# A nanobody against a Planctomycetota NUDIX domain-containing protein

A phenylalanine, set in a loop beside a pair of cysteines, was the landmark of the site that this nanobody addressed on a NUDIX domain-containing protein from Planctomycetota. All structures described here were predicted, and every verdict on binding was computed from them rather than measured.

Target sequence: MTFPDERLELPAAYRFCPQCGHPNPQPGQSPLKCQACGFAVFFGPVAAVGGLIENHRGEILVVRRARDPGKGKWGLPGGFVDPYESAEQALAREVREETGLEITDVRFLVTFPNRYVYAGVAAPVLDLFFQCRPMGDADIRLETRELERYAWCVPDAKLLANMAFDSNRRAIELWKHGPLSRDPESCRE

Starting nanobody: DVQLVESGGGLVQAGGSLRLSCAASGFTFSDYVMYWGRQAPGKGREWVSGISANGNIAAYASSVKGRFTISRDNAKNTLYLQMNNLKPEDTALYYCARLDIHPKIGILLEYWGQGTQVTVSS

Structure prediction before any mutation:
Amino acid sequence: MTFPDERLELPAAYRFCPQCGHPNPQPGQSPLKCQACGFAVFFGPVAAVGGLIENHRGEILVVRRARDPGKGKWGLPGGFVDPYESAEQALAREVREETGLEITDVRFLVTFPNRYVYAGVAAPVLDLFFQCRPMGDADIRLETRELERYAWCVPDAKLLANMAFDSNRRAIELWKHGPLSRDPESCRE
Amino acid sequence: DVQLVESGGGLVQAGGSLRLSCAASGFTFSDYVMYWGRQAPGKGREWVSGISANGNIAAYASSVKGRFTISRDNAKNTLYLQMNNLKPEDTALYYCARLDIHPKIGILLEYWGQGTQVTVSS
Repeated sequence: MTFPDERLELPAAYRFCPQCGHPNPQPGQSPLKCQACGFAVFFGPVAAVGGLIENHRGEILVVRRARDPGKGKWGLPGGFVDPYESAEQALAREVREETGLEITDVRFLVTFPNRYVYAGVAAPVLDLFFQCRPMGDADIRLETRELERYAWCVPDAKLLANMAFDSNRRAIELWKHGPLSRDPESCRE
Repeated sequence: DVQLVESGGGLVQAGGSLRLSCAASGFTFSDYVMYWGRQAPGKGREWVSGISANGNIAAYASSVKGRFTISRDNAKNTLYLQMNNLKPEDTALYYCARLDIHPKIGILLEYWGQGTQVTVSS
């Protein structure tokens, strides 16, 4: 029993054509091609962003989720990339919406794959992580429909064990211990 | 609050006809692909017929093709299934369903009604 809750991979969840409703006799094929009307669905990962927003004390902002997936667990500020925006634009937008912060000094850190489970279906996600800084000393104003708490910290093992997404944990660990955390003067040439 | 309420079931003799209705509320009916499914006693669910959001494309299971006609009236938020030349093997609980794609992640979702019983006697 390798899948104890009734999770389906996204292509397998398309049991019917989204255009005409004709059943897919073999769910899980990618792309989906409808035998009745010819409609096709190409399944790619959805892009999402996360921000390691670092203050002057060397702490990052972490947030606790108010709703599923991952209700009551921690993560980085961020969200899905909307159509026609860059990953950097999506990060600034999501951080502003979720926390009220403006960010600056945005620098790409890493990507990791993720699984986003919603209504019993697992969607593949590509998470893109950025280091950045808050502009000024603005107060946090959480979007309480999505987030219930926040903290500025260097996440410890307990917090990392309570992360909603493994990709976020891995990005934080890279931030703490990876080449980008090295003293810049020690990494010359 | 999405609601789908099926009606028009009943007892009918083999060779007879019934027309099922599915009244929809709580969403913009004309935006959604709809289908009819059925479940015979002791068996799994079977897709019967589906119809595109604007009603221009319909599809049928081979077991009902030529006997059943799916239609919709988007002004009345109602889905229909005209069932002709009914057979005892058509006996089942018939339910309507809404197909949905999550706007951001593309996940296809189903939402369905409680069903109406159709019983075909020989």

Residues are numbered sequentially along each chain, with no antibody numbering scheme. In the starting model, that phenylalanine, target F16, lay against binder Y35, W47, L99 and E110. The binder's CDR2 loop ran alongside target C20, H22 and C37, while CDR3 extended to a largely hydrophobic patch around target Y118. Each variant was made from the best design so far, the incumbent, and compared with it.

## Around target R15 and the cysteine loop

E110D, in the binder's CDR3, greatly strengthened predicted binding to the target. The glutamate had formed a salt bridge with target R15 and rested against target F16. Aspartate, shorter by a methylene group, kept the salt bridge and gave up the contact with the ring. It may have held the charge in place with less flexibility, or relieved crowding beside F16. This variant became the incumbent.

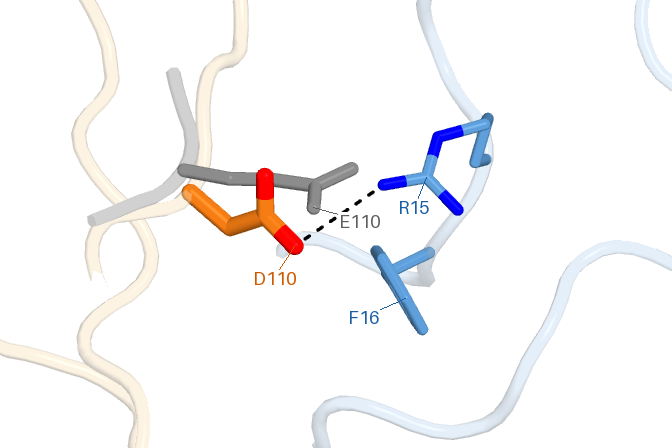
E110D beside target R15 and F16, with the old side chain in gray, the new one in orange and target residues in blue. Each close-up shows one of several predicted models, with close polar atoms joined by dashes; the discussion ignores those that don't recur across predictions.

Put simply, I57T in CDR2 made the binder stick less tightly in the prediction. Isoleucine had spanned target Q19, C20 and C37, whereas threonine reached only C20. A smaller, more polar side chain probably covered the cysteines less well, and I57 was retained.

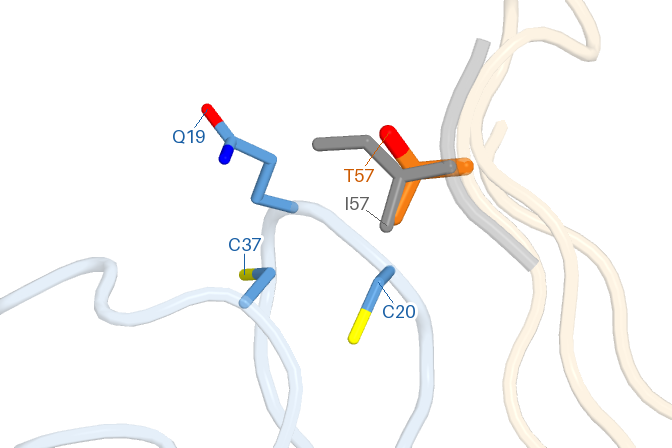
I57T with target Q19, C20 and C37.

The L108D variant, altered in CDR3, was predicted to bind far less strongly than the incumbent. Leucine had lain against target Y14 and P18, but aspartate turned to target R15 and formed a salt bridge in a shifted pose. Binder W47 gained contact with target A36, and binder A59 with target C20 and A36. Meanwhile, binder Y35 and W47 left target F16, and the backbone hydrogen bond between binder I51 and target C20 disappeared. The new ion pair apparently could not repay those losses, and the mutation was dropped.

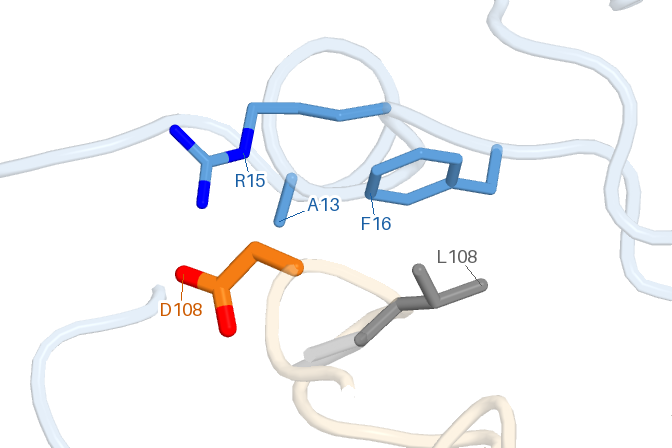
L108D with target A13, R15 and F16, the old binder superimposed on the new pose.

D110I greatly weakened computed binding. Isoleucine restored a contact with target F16 but could not pair with target R15. Both glutamate and isoleucine had now touched F16 from this position and fared worse than aspartate, which suggested that a compact negative charge was worth more here than extra packing. D110 stayed.

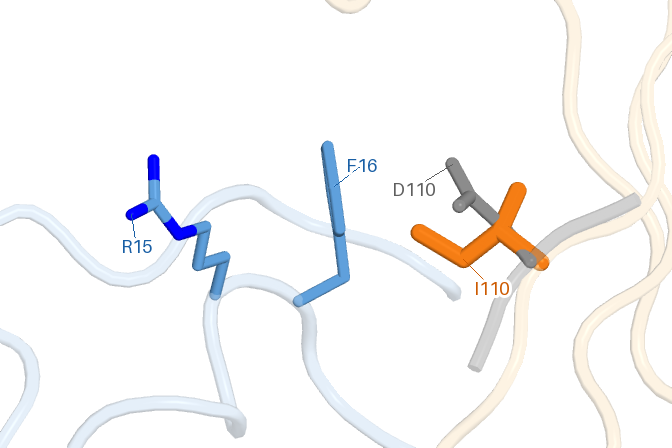
D110I with target R15 and F16.

With V33M in CDR1, the binder was expected to hold the target much less tightly. Valine had fitted against target Q19 and C20, while the methionine variant yielded no reliable pose from which to read contacts. The longer side chain may have lacked room against the loop, although that remained a conjecture. Valine was kept.

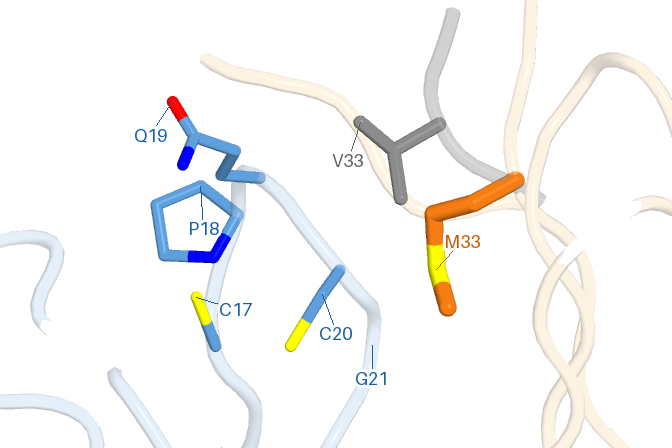
V33M with the target loop from C17 to G21.

The L108F variant bound far less strongly than the incumbent in the calculation. Leucine's fit against target Y14 and P18 gave way to a complex too uncertain to interpret. Since both an acid and a larger aromatic residue had done poorly, the position seemed to depend on leucine's size and shape as well as its hydrophobicity. The incumbent stood.

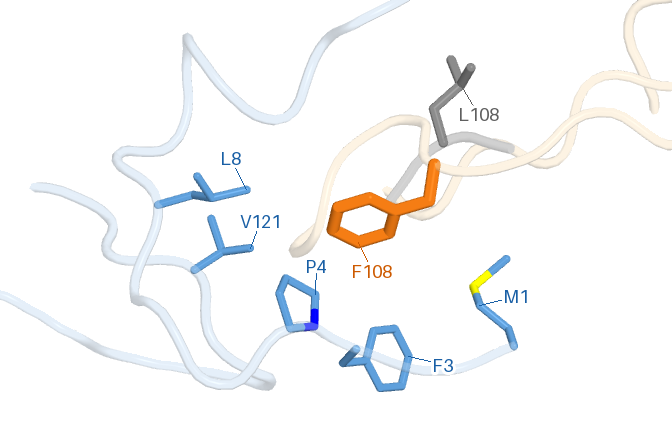
L108F with target M1, F3, P4, L8 and V121, the old binder superimposed on the new pose.

## The target's aromatic rings and the CDR2 edge

Y35K, in CDR1, sharply weakened predicted binding. Tyrosine had packed against target F16, and with lysine in its place the binder could not be positioned with confidence. A flexible, charged side chain was plausibly a poor substitute for a ring next to that nonpolar surface. The mutation was discarded.

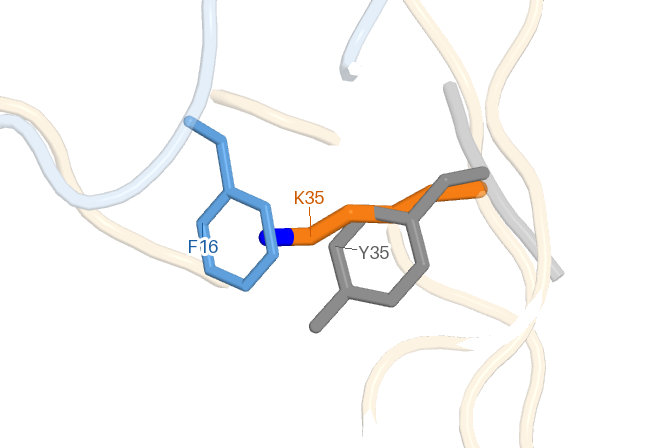
Y35K with target F16.

I105Q, in CDR3, made the modelled binder stick much less tightly. Isoleucine had nestled among target F80, Y116 and Y118, whereas glutamine only grazed target F3, A119 and V121. The pose shifted, bringing binder W47 against target A36 and binder A59 against target C20 and A36. Binder Y35 and W47 lost target F16, and W47 also lost its hydrogen bond to the backbone of target G21. These distant changes suggested that a hydrophobic anchor in the aromatic patch helped to seat the whole nanobody. I105 was retained.

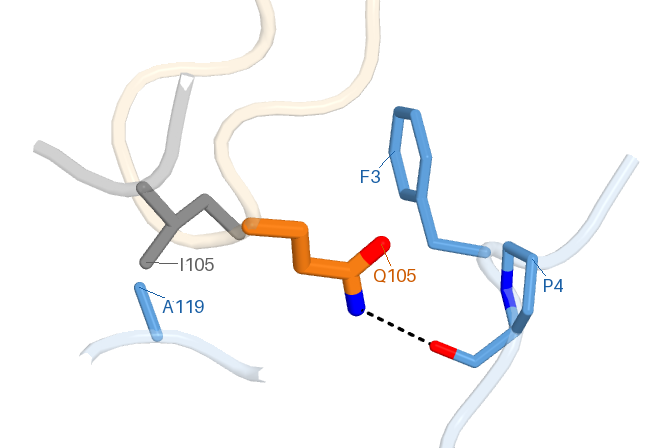
I105Q with target F3, P4 and A119, the old binder superimposed on the new pose.

The A59Q variant, altered in CDR2, was predicted to bind more strongly than the incumbent. Alanine had reached only target H22. Glutamine kept that contact and extended to target C20 and A36, so the gain probably came from covering surface beyond the reach of a methyl group. The incumbent became A59Q/E110D.

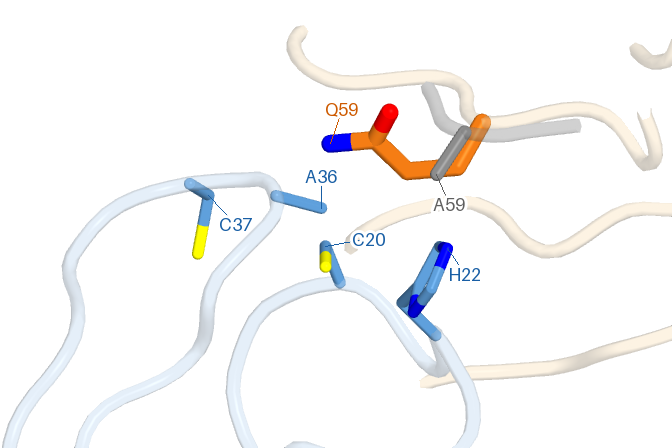
A59Q with target C20, H22, A36 and C37.

Y35D greatly weakened computed binding. It removed the ring that had met target F16 and, as with lysine, no trustworthy pose emerged. Similar results with opposite charges pointed to the loss of aromatic packing, or the cost of burying a charge of either sign, as the likely cause. Tyrosine stayed.

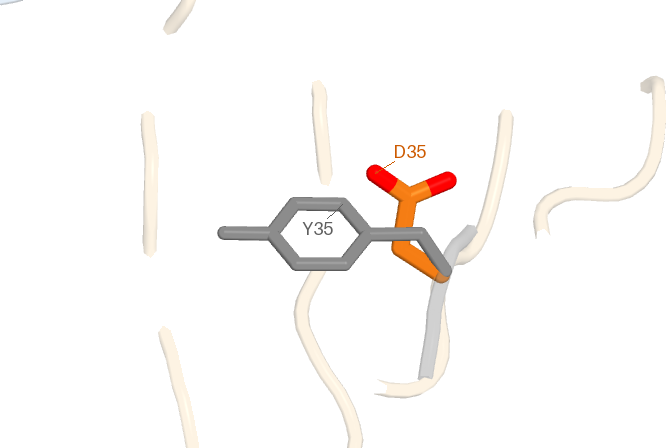
Y35D with the old binder superimposed on the new pose and no target residue near enough to be drawn.

D110I, now made alongside Q59, left the binder sticking less tightly in the prediction. In this incumbent's model, aspartate only brushed target R15 and F16. Isoleucine settled against F16, while binder L108 lost its contact with target P18. Added hydrophobic contact at position 110 again brought no net benefit, even with no clear salt bridge to lose, perhaps because it disturbed the neighboring part of CDR3. Aspartate was kept.

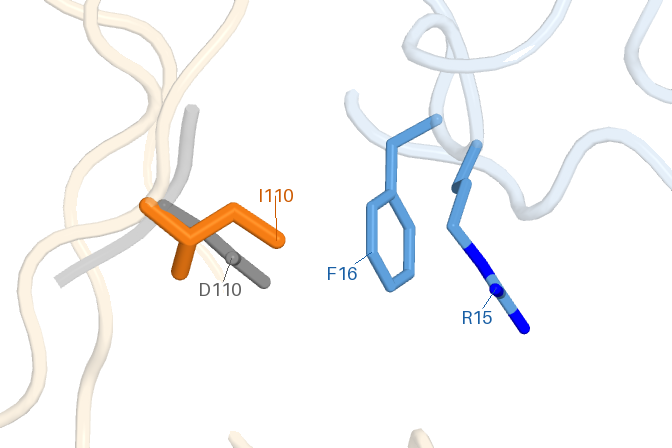
D110I in the Q59 background, with target R15 and F16.

The Q59L variant was expected to bind less strongly than the incumbent. Leucine touched target C20, H22 and A36 just as glutamine had, so its own contacts did not explain the difference. Nearby, however, binder W47 lost its packing against target G21, binder I51 its backbone hydrogen bond with target C20, and binder I57 its contact with target Q19. Leucine, which branches closer to the backbone, may have nudged these neighbors out of register. Q59 remained.

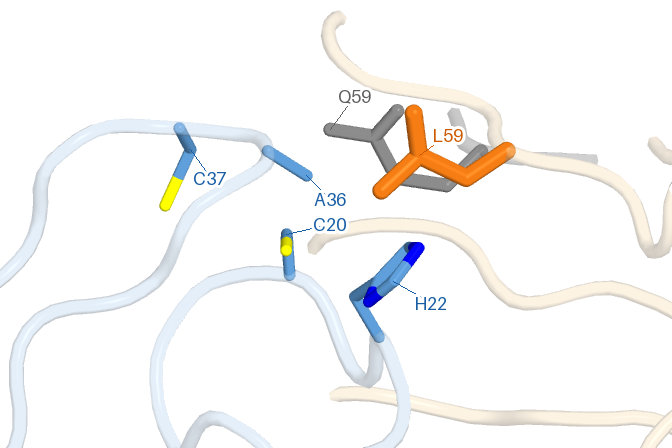
Q59L with target C20, H22, A36 and C37.

## The aliphatic side chains of CDR3 and the interface rim

L99V, in CDR3, greatly weakened predicted binding. Leucine had reached target F16, but the shorter valine made no consistent contact with the target, and binder L108 again parted from target P18. Both side chains are hydrophobic, so reach appeared to be what mattered. The mutation was not carried forward.

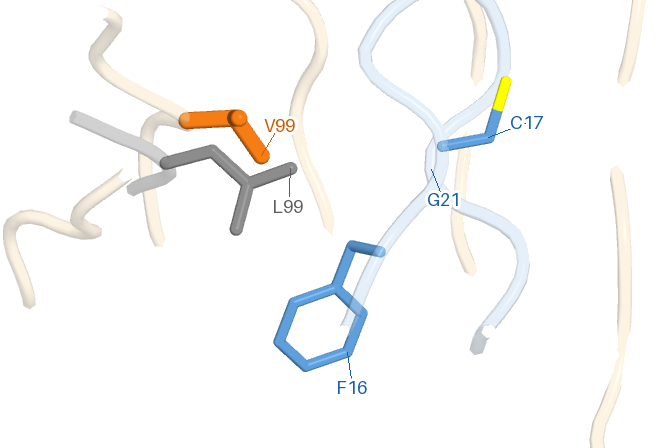
L99V with target F16, C17 and G21.

I107V, also in CDR3, made the binder stick more tightly in the model. Isoleucine had contacted target L10, Y118, V121 and A123, and valine kept all but A123. That lost contact did not in itself explain the gain, though the smaller residue may have sat more comfortably in the hydrophobic patch. The mutation joined A59Q/E110D in the incumbent.

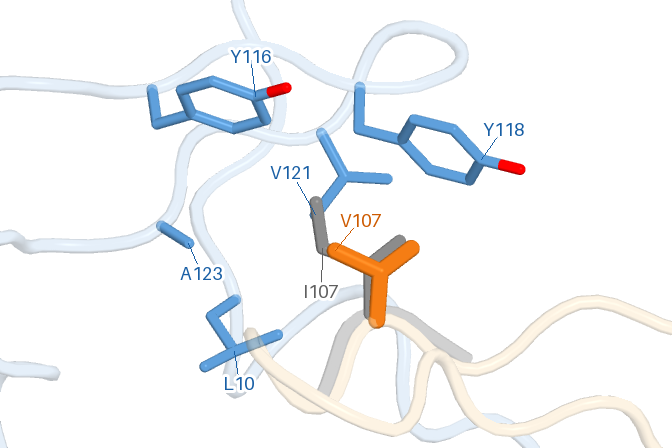
I107V with target L10, Y116, Y118, V121 and A123.

The A53H variant, altered in CDR2, was predicted to bind about as strongly as the incumbent. Alanine had only skimmed target Q19, and histidine found no lasting partner. The position seemed to lie at the margin of the interface, where neither side chain contributed much. The incumbent kept A53.

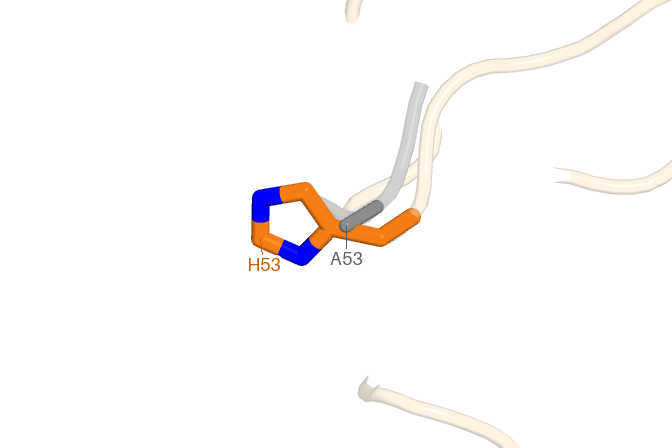
A53H, with no target residue near enough to be drawn.

## The interface as a whole

The best design was A59Q/I107V/E110D. Its predicted binding was far stronger than that of the starting nanobody, and its interface was modelled with moderate confidence.

Final nanobody: DVQLVESGGGLVQAGGSLRLSCAASGFTFSDYVMYWGRQAPGKGREWVSGISANGNIAQYASSVKGRFTISRDNAKNTLYLQMNNLKPEDTALYYCARLDIHPKIGVLLDYWGQGTQVTVSS

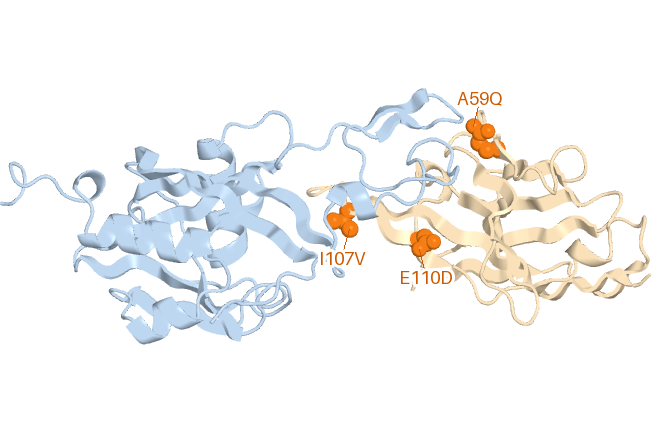
The whole final complex, with the target in pale blue, the binder in pale orange and the side chains that differ from the start as orange spheres.

The predictions favored a binder that gripped both the target's F16 loop and its patch around Y118. Target F16 was best served by an aromatic ring at binder position 35 and the reach of leucine at 99. Along the same loop and its neighbors, the preferred binder residues were a compact valine at 33, a hydrophobic isoleucine at 57, a long, polar glutamine at 59 and leucine at 108. A short acid at 110 suited target R15. Binder W47 and the backbone of I51 supplied hydrogen bonds to this loop, although neither position was mutated.

At the Y118 patch, the predictions favored branched aliphatic side chains on the binder, with isoleucine at 105 and the smaller valine at 107. They argued against charge at 35, polar replacements at 57 and 105, shortening at 99, a longer side chain at 33, an acid or aromatic ring at 108, and hydrophobic replacements at 59 and 110. Across the site, they favored side chains sized to preserve the surrounding packing and backbone hydrogen bonds over those that gained a contact at their neighbors' expense.